# Mutating a minibinder against chorismate mutase

A tyrosine sits on one helix of our target, the only aromatic residue in a patch of aliphatic and charged side chains that extends into a neighbouring loop. The target is a chorismate mutase from Micromonosporaceae, and the binder is a helical miniprotein of 74 residues.

Target sequence: MTTGVTALPPEKFAPDPAGGPCDPLDDLLITLLIDRTLRARDHHAARCEAGLPARKMAWEYAMVKRYAARLGPNGAEIARAVLALAHSGESLPPAA

Starting binder: MSSKELIKKFFEVMRKRQPKTEDELDRALQQVIAEVAAAEPDPSKRELQKDFLMDLSEGYKGGDKKEFEEFALA

The predicted pose of the binder on its target:
């Protein structure tokens, strides 16, 4: 153990790079999320045209379970956010 | 009825009837469909509500009932 901590030393002279090492993966994830969102919204619209409720709850629940099984509890939270992205702008459920 | 009200009605009936087989589940589902239809004069809305209840029944069969209820109401 050092005898004391007087000040935080500068780590280095040069600043960190503008981007992080995971930026290319995040770009890919965002691209996939956009594609999934558009596909889901198209499917919701197609169901409405056929006279069905936009959402199929059984499929959405199965998706949440699949995320949780592969990613753990945080996977369920991610799945819910992905579903919310696809549903954004919905004001009332079809039964109302 | 809103989607949340339909979900609550569906699970109220499921808790009362405690269906153990697919035949028992189908009968419980028909009860919910009939009760909801009795309260809805618009045939188009009755069809949408029926389809939603059938979807809930499919989800109910697919996993933990309590987890599904929490997901559906969230």
């Amino acid at each position: 153990m050092t005898t004391g901590v007087t000040a935080l030393p500068p780590e280095k002279f040069a600043p960190d790079p503008a981007g992080g090492p995971c930026d290319p993966l995040d770009d890919l994830l965002i691209t996939l999320l956009i594609d999934r969102t558009l596909r889901a919204r198209d499917h919701h619209a197609a169901r409405c045209e056929a006279g069905l409720p936009a959402r199929k709850m059984a499929w959405e629940y199965a998706m949440v379970k699949r995320y949780a099984a592969r990613l753990g509890p945080n996977g369920a939270e991610i799945a819910r956010a992905v579903l919310a992205l696809a549903h954004s702008g919905e004001s009332l459920p079809p039964a109302a | 009825m809103s989607s949340k009200e339909l979900i609550k009605k569906f699970f109220e009936v499921m808790r009362k009837r405690q269906p153990k087989t697919e035949d028992e589940l189908d009968r419980a589902l028909q009860q919910v469909i009939a009760e909801v239809a009795a309260a809805e004069p618009d045939p188009s809305k009755r069809e949408l509500q029926k389809d939603f209840l059938m979807d809930l029944s499919e989800g109910y069969k697919g996993g933990d009932k309590k987890e599904f209820e929490e997901f559906a109401l969230a």

Every structure and change in binding here is a computer prediction, and none is measured. Each mutant is compared with the parent sequence, meaning the best design so far. The first parent has no reliable modelled pose on the target.

## E67P

Does E67P weaken the predicted interaction between binder and target?

Result: Yes, it weakens the predicted interaction. Neither version docks convincingly, so contacts cannot say why. Proline lacks a backbone amide hydrogen and may disturb the binder's helix 4.

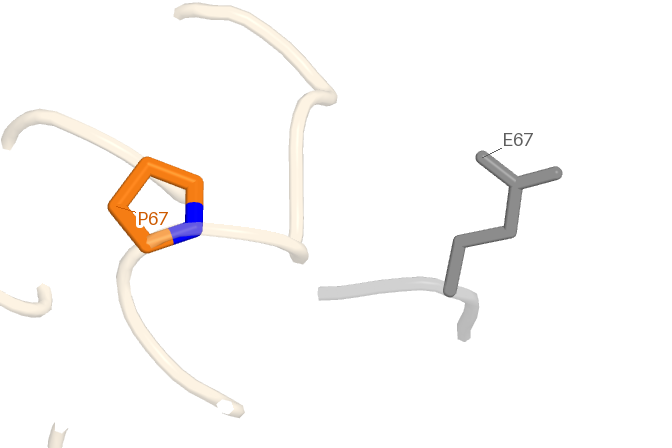
E67P with the old binder laid onto the new pose, old side chain grey and new one orange; target residues, blue in these close-ups, are too distant to appear. Dashes in these pictures mark polar contacts in a single prediction; the description keeps to bonds found in a majority of the models.

## F52I, G59H and F71W

Is this combination an upgrade?

Result: No, a predicted downgrade. The mutations put a branched side chain and a histidine in helix 3 and a larger ring in helix 4. The pose stays uncertain, and no single mutation can be blamed.

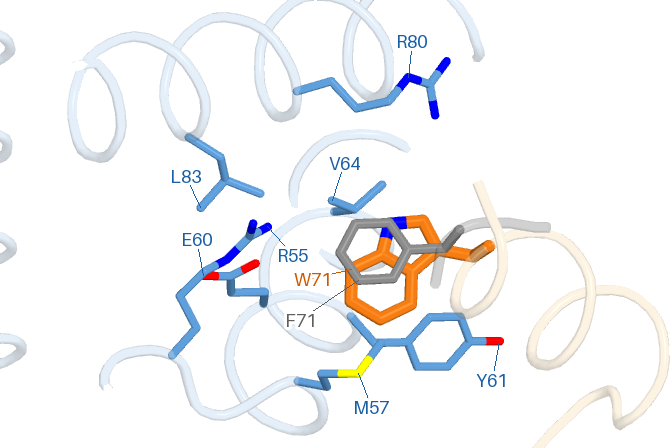
F71W with target residues including M57, Y61 and L83.

## G62S

Does G62S favour or disfavour predicted binding?

Result: It does neither in the model. Serine adds a hydroxyl to helix 3, but there is still no dependable pose in which to assign it a partner. The starting sequence remains the parent.

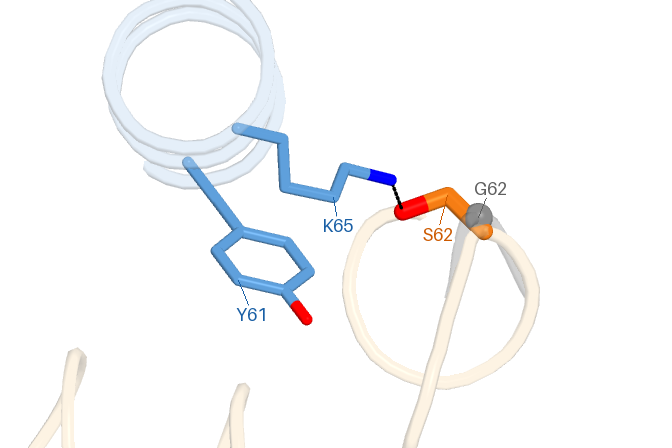
G62S with target Y61 and K65.

## D51E

Does D51E leave predicted binding unchanged?

Result: No, predicted binding goes up. A credible pose appears, with the binder's E51, in helix 3, resting against L52 and P53 of the target loop. Glutamate keeps aspartate's charge and adds a methylene, which may help it reach these nonpolar residues. It also suits a helix better. D51E joins the parent sequence.

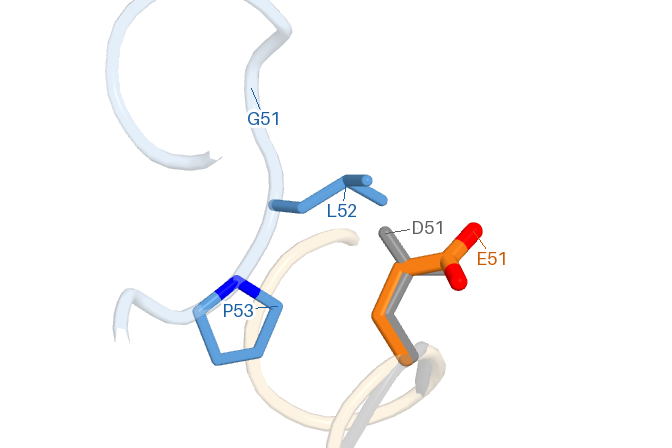
D51E with target G51, L52 and P53.

## E67W

Does E67W weaken the modelled interaction?

Result: Yes, the model has it weakening. The parent's E67 lies against the target's tyrosine, Y61, while the mutant has no trustworthy pose. An aromatic partner for tyrosine sounds attractive, but tryptophan may be too bulky or poorly oriented here.

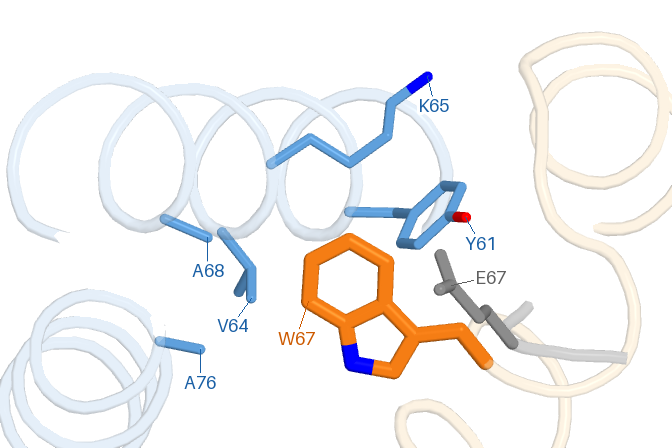
E67W with target residues including Y61, V64 and K65.

## S3W and G62S

Is this pair an upgrade?

Result: Yes, a predicted upgrade. In helix 1, the binder's S3 has no consistent contact, whereas W3 lays its broad ring against target L52 and P53. Binder S62 keeps glycine's backbone hydrogen bond to target K65 and adds a side-chain bond.

Elsewhere, binder F68 meets target M57, and binder F71 gains a backbone hydrogen bond to target R55. Binder L48 shifts from target P53 to G51, binder E51 also leaves P53, and binder E58 loses a salt bridge to target K56. G62S alone was neutral, but in a different parent, so the credit cannot be divided. Both mutations carry forward.

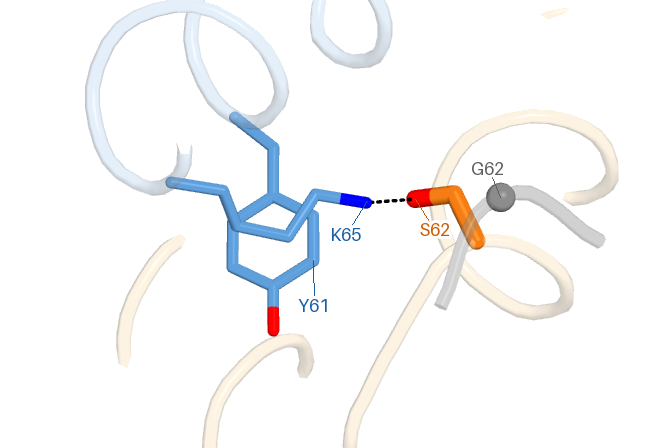
G62S with target Y61 and K65.

## L48I, E67W and F68L

Do these mutations favour or disfavour predicted binding?

Result: They strongly disfavour it, and the model no longer settles on a pose. In the parent, binder L48 covers target G51 and L52, binder E67 hydrogen-bonds to target Y61, and binder F68 rests on target M57 and Y61. E67W has already fared badly alone, though the branched isoleucine or the missing phenyl ring could also contribute.

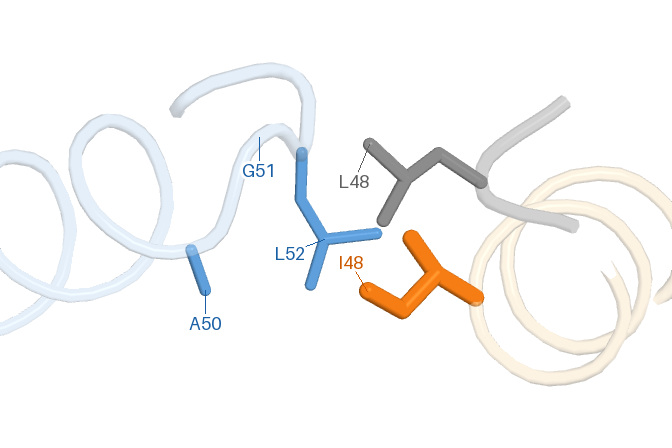
L48I with target A50, G51 and L52.

## F71L

Does F71L leave predicted binding unchanged?

Result: No, computed binding goes up. In helix 4, leucine keeps phenylalanine's backbone hydrogen bond to target R55 and its packing against E60, Y61 and V64, while trading L83 for M57. Binder E67 also gains a salt bridge to target R80. The smaller, still hydrophobic side chain may let the helix seat more comfortably. F71L enters the parent sequence.

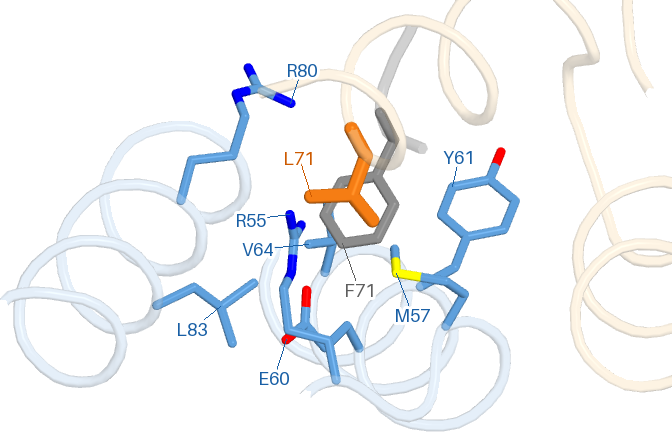
F71L with target R55, M57, E60, Y61, V64, R80 and L83.

## W3S, E51D and G63E

Do these mutations weaken the predicted interaction?

Result: Yes, the predicted interaction weakens sharply, and the pose becomes unreliable. The first two undo earlier mutations, shrinking side chains that cover target L52 and, for W3, P53. The third puts a charge at a binder loop glycine that only grazes target Y61 and K65. Lost packing is a plausible cause, but the effects are not separated.

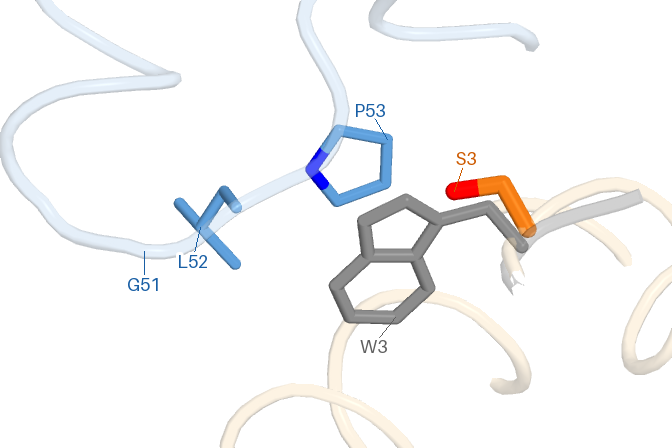
W3S laid onto the earlier design's pose, with target G51, L52 and P53.

## D64N and E67R

Is this pair an upgrade?

Result: No, a large predicted downgrade, with no convincing pose. The parent's loop residue D64 makes a backbone hydrogen bond to target Y61, and its E67 engages both Y61 and R80. Arginine would put a positive charge near the target's own R80, which may repel it. D64N removes another negative charge and could share the blame.

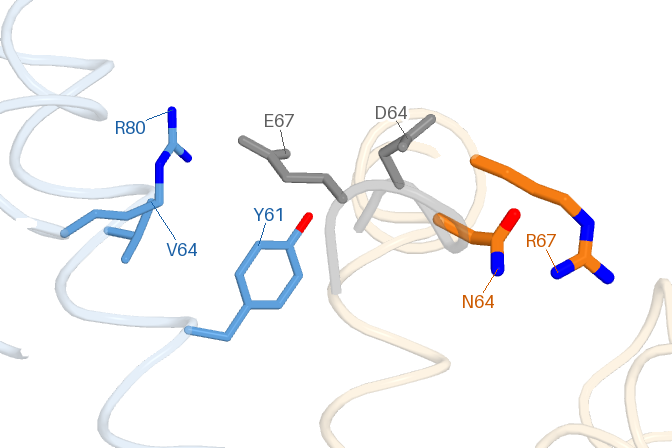
E67R and D64N laid onto the earlier design's pose, with target Y61, V64 and R80.

## R46K, L48A and F52L

Do these helix 3 mutations favour or disfavour predicted binding?

Result: They favour it in the model. Binder position 46 has no lasting target contact as arginine or lysine. Binder A48 still touches target L52 but gives up G51. The binder's new L52 keeps target P53 but loses M57, and binder L71 loses M57 too.

Those losses do not explain the gain. Smaller side chains might let helix 3 settle better against the target loop, but none is tested alone. All three pass into the parent sequence.

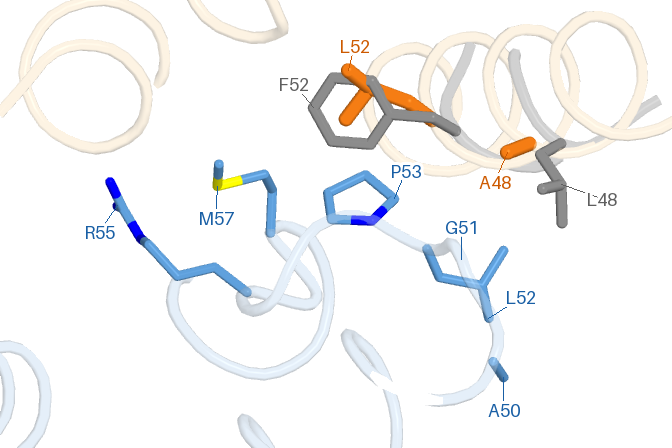
L48A and F52L with target residues including G51, L52, P53 and M57.

## I7V

Does I7V leave predicted binding unchanged?

Result: No, predicted binding goes down a long way. Binder I7, in helix 1, only brushes target M57, and valine loses that touch. Meanwhile binder W3 gains contact with target R55 and M57, and binder E58 regains its salt bridge to target K56. The contacts do not account for the drop; isoleucine's extra carbon may support the binder's own packing.

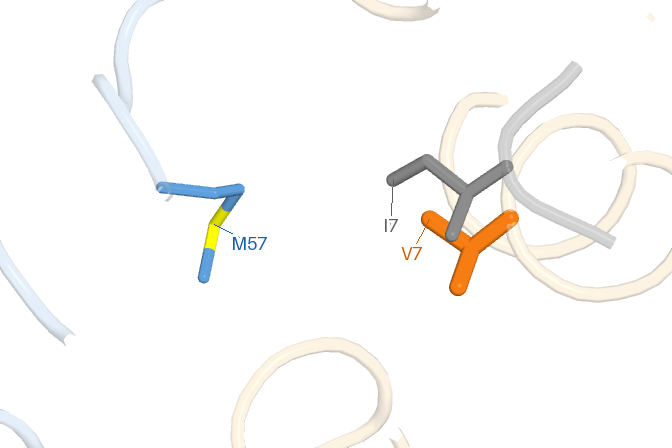
I7V with target M57.

## E67K and F68L

Does this pair weaken the modelled interaction?

Result: Yes, the modelled interaction is far weaker, and the pose is no longer dependable. Lysine reverses the charge that pairs with target R80, while leucine replaces the ring lying on target M57 and Y61. Either change in helix 4 could be costly.

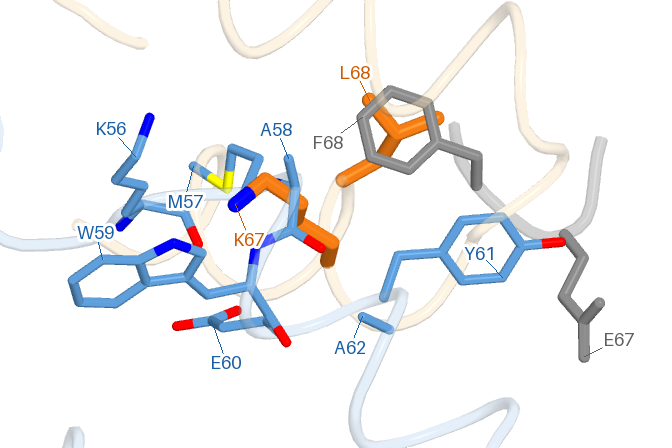
E67K and F68L laid onto the earlier design's pose, with target residues including M57, E60 and Y61.

## D64F

Is D64F an upgrade?

Result: No, a steep predicted downgrade, leaving no reliable pose. Binder D64 bonds to target Y61 through its backbone, which phenylalanine could in principle do too. The side chain may matter indirectly, since aspartate often stabilises turns and the starts of helices.

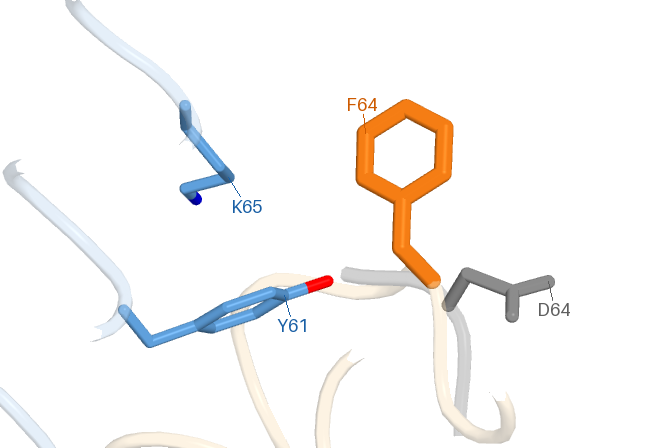
D64F with target Y61 and K65.

## E51M and E67K

Does this pair favour or disfavour predicted binding?

Result: It heavily disfavours predicted binding. In the current parent, binder E51 forms salt bridges with target R47 and K56. Methionine keeps the packing against target L52 but cannot pair with those charges. Binder K67 merely skims target Y61, losing the hydrogen bond and the salt bridge to R80.

Binder E58 picks up target K56, apparently without compensating. Charge pairing looks important, though each mutation's share is unknown.

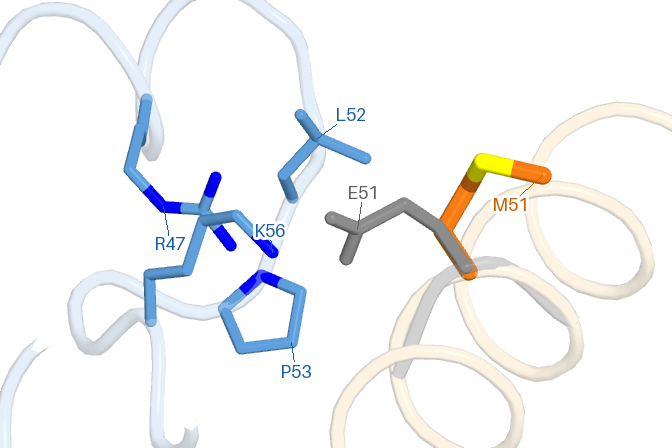
E51M with target R47, L52, P53 and K56.

## L71N

Does L71N leave predicted binding unchanged?

Result: No, computed binding goes down. Asparagine keeps the backbone hydrogen bond to target R55 but loses the packing against E60, Y61 and V64. With leucine ahead of both phenylalanine and asparagine, this position seems to prefer a medium-sized hydrophobic side chain.

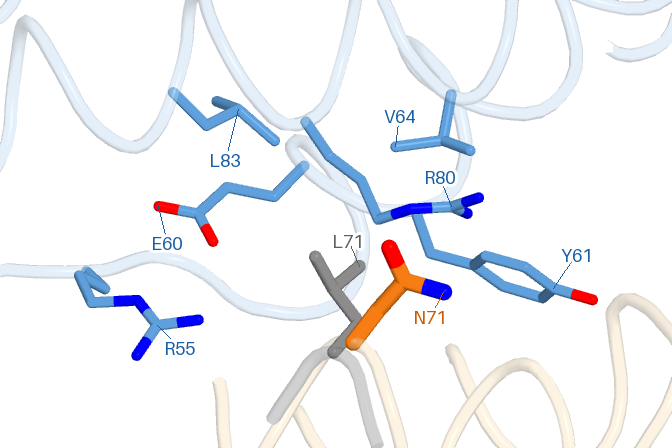
L71N with target R55, E60, Y61, V64, R80 and L83.

## G59I and G63L

Does this pair weaken the predicted interaction?

Result: Yes, it greatly weakens the predicted interaction, and no credible pose remains. Binder G59, in helix 3, lightly touches target A58 and Y61, while binder G63, in the following loop, skims target Y61 and K65. Larger side chains may crowd this close approach, or the loop may need glycine's flexibility.

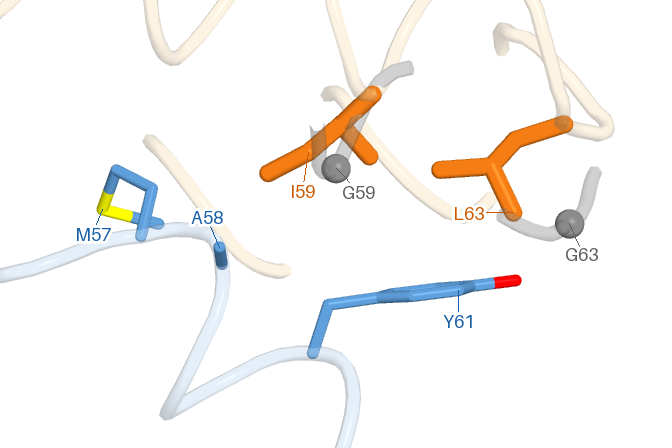
G59I and G63L with target M57, A58 and Y61.

## The best design

The best design carries S3W, R46K, L48A, D51E, F52L, G62S and F71L. It is predicted to bind far better than the starting sequence, and its interface is modelled with confidence.

Final binder: MSWKELIKKFFEVMRKRQPKTEDELDRALQQVIAEVAAAEPDPSKKEAQKELLMDLSEGYKSGDKKEFEELALA

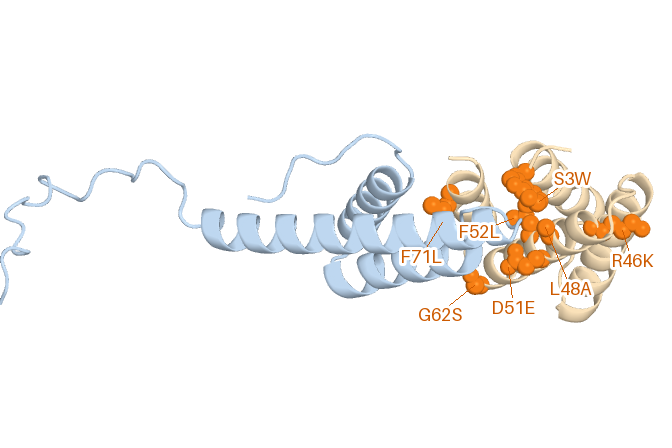
The final complex, target pale blue and binder pale orange, with side chains that differ from the start as orange spheres.

## What this target wants

The predictions favour nonpolar cover for the target's L52 and P53, supplied by binder W3, A48 and L52 and the stem of E51. Around the target's M57, Y61 and V64, they favour hydrophobic packing from binder L56, F68 and L71, with leucine the best residue tried at 71.

They also favour acids facing the target's basic residues: binder E51 with R47 and K56, binder D55 with K56, and binder E67 with R80 as well as Y61. Hydrogen bonds complete the modelled interface, from binder D55 to the backbone of target M57 and A58, from binder S62 to target K65, and from the backbone of the binder's C-terminal end to target R55. Binder D55 and L56 are never mutated, so their roles rest on the model's contacts alone.

The predictions argue against tryptophan or proline at binder position 67, phenylalanine at 64, asparagine at 71 and valine at 7. Positive charge at 67, leucine at 68 and larger residues at glycines 59 and 63 also look unfavourable, although these appear only in combinations.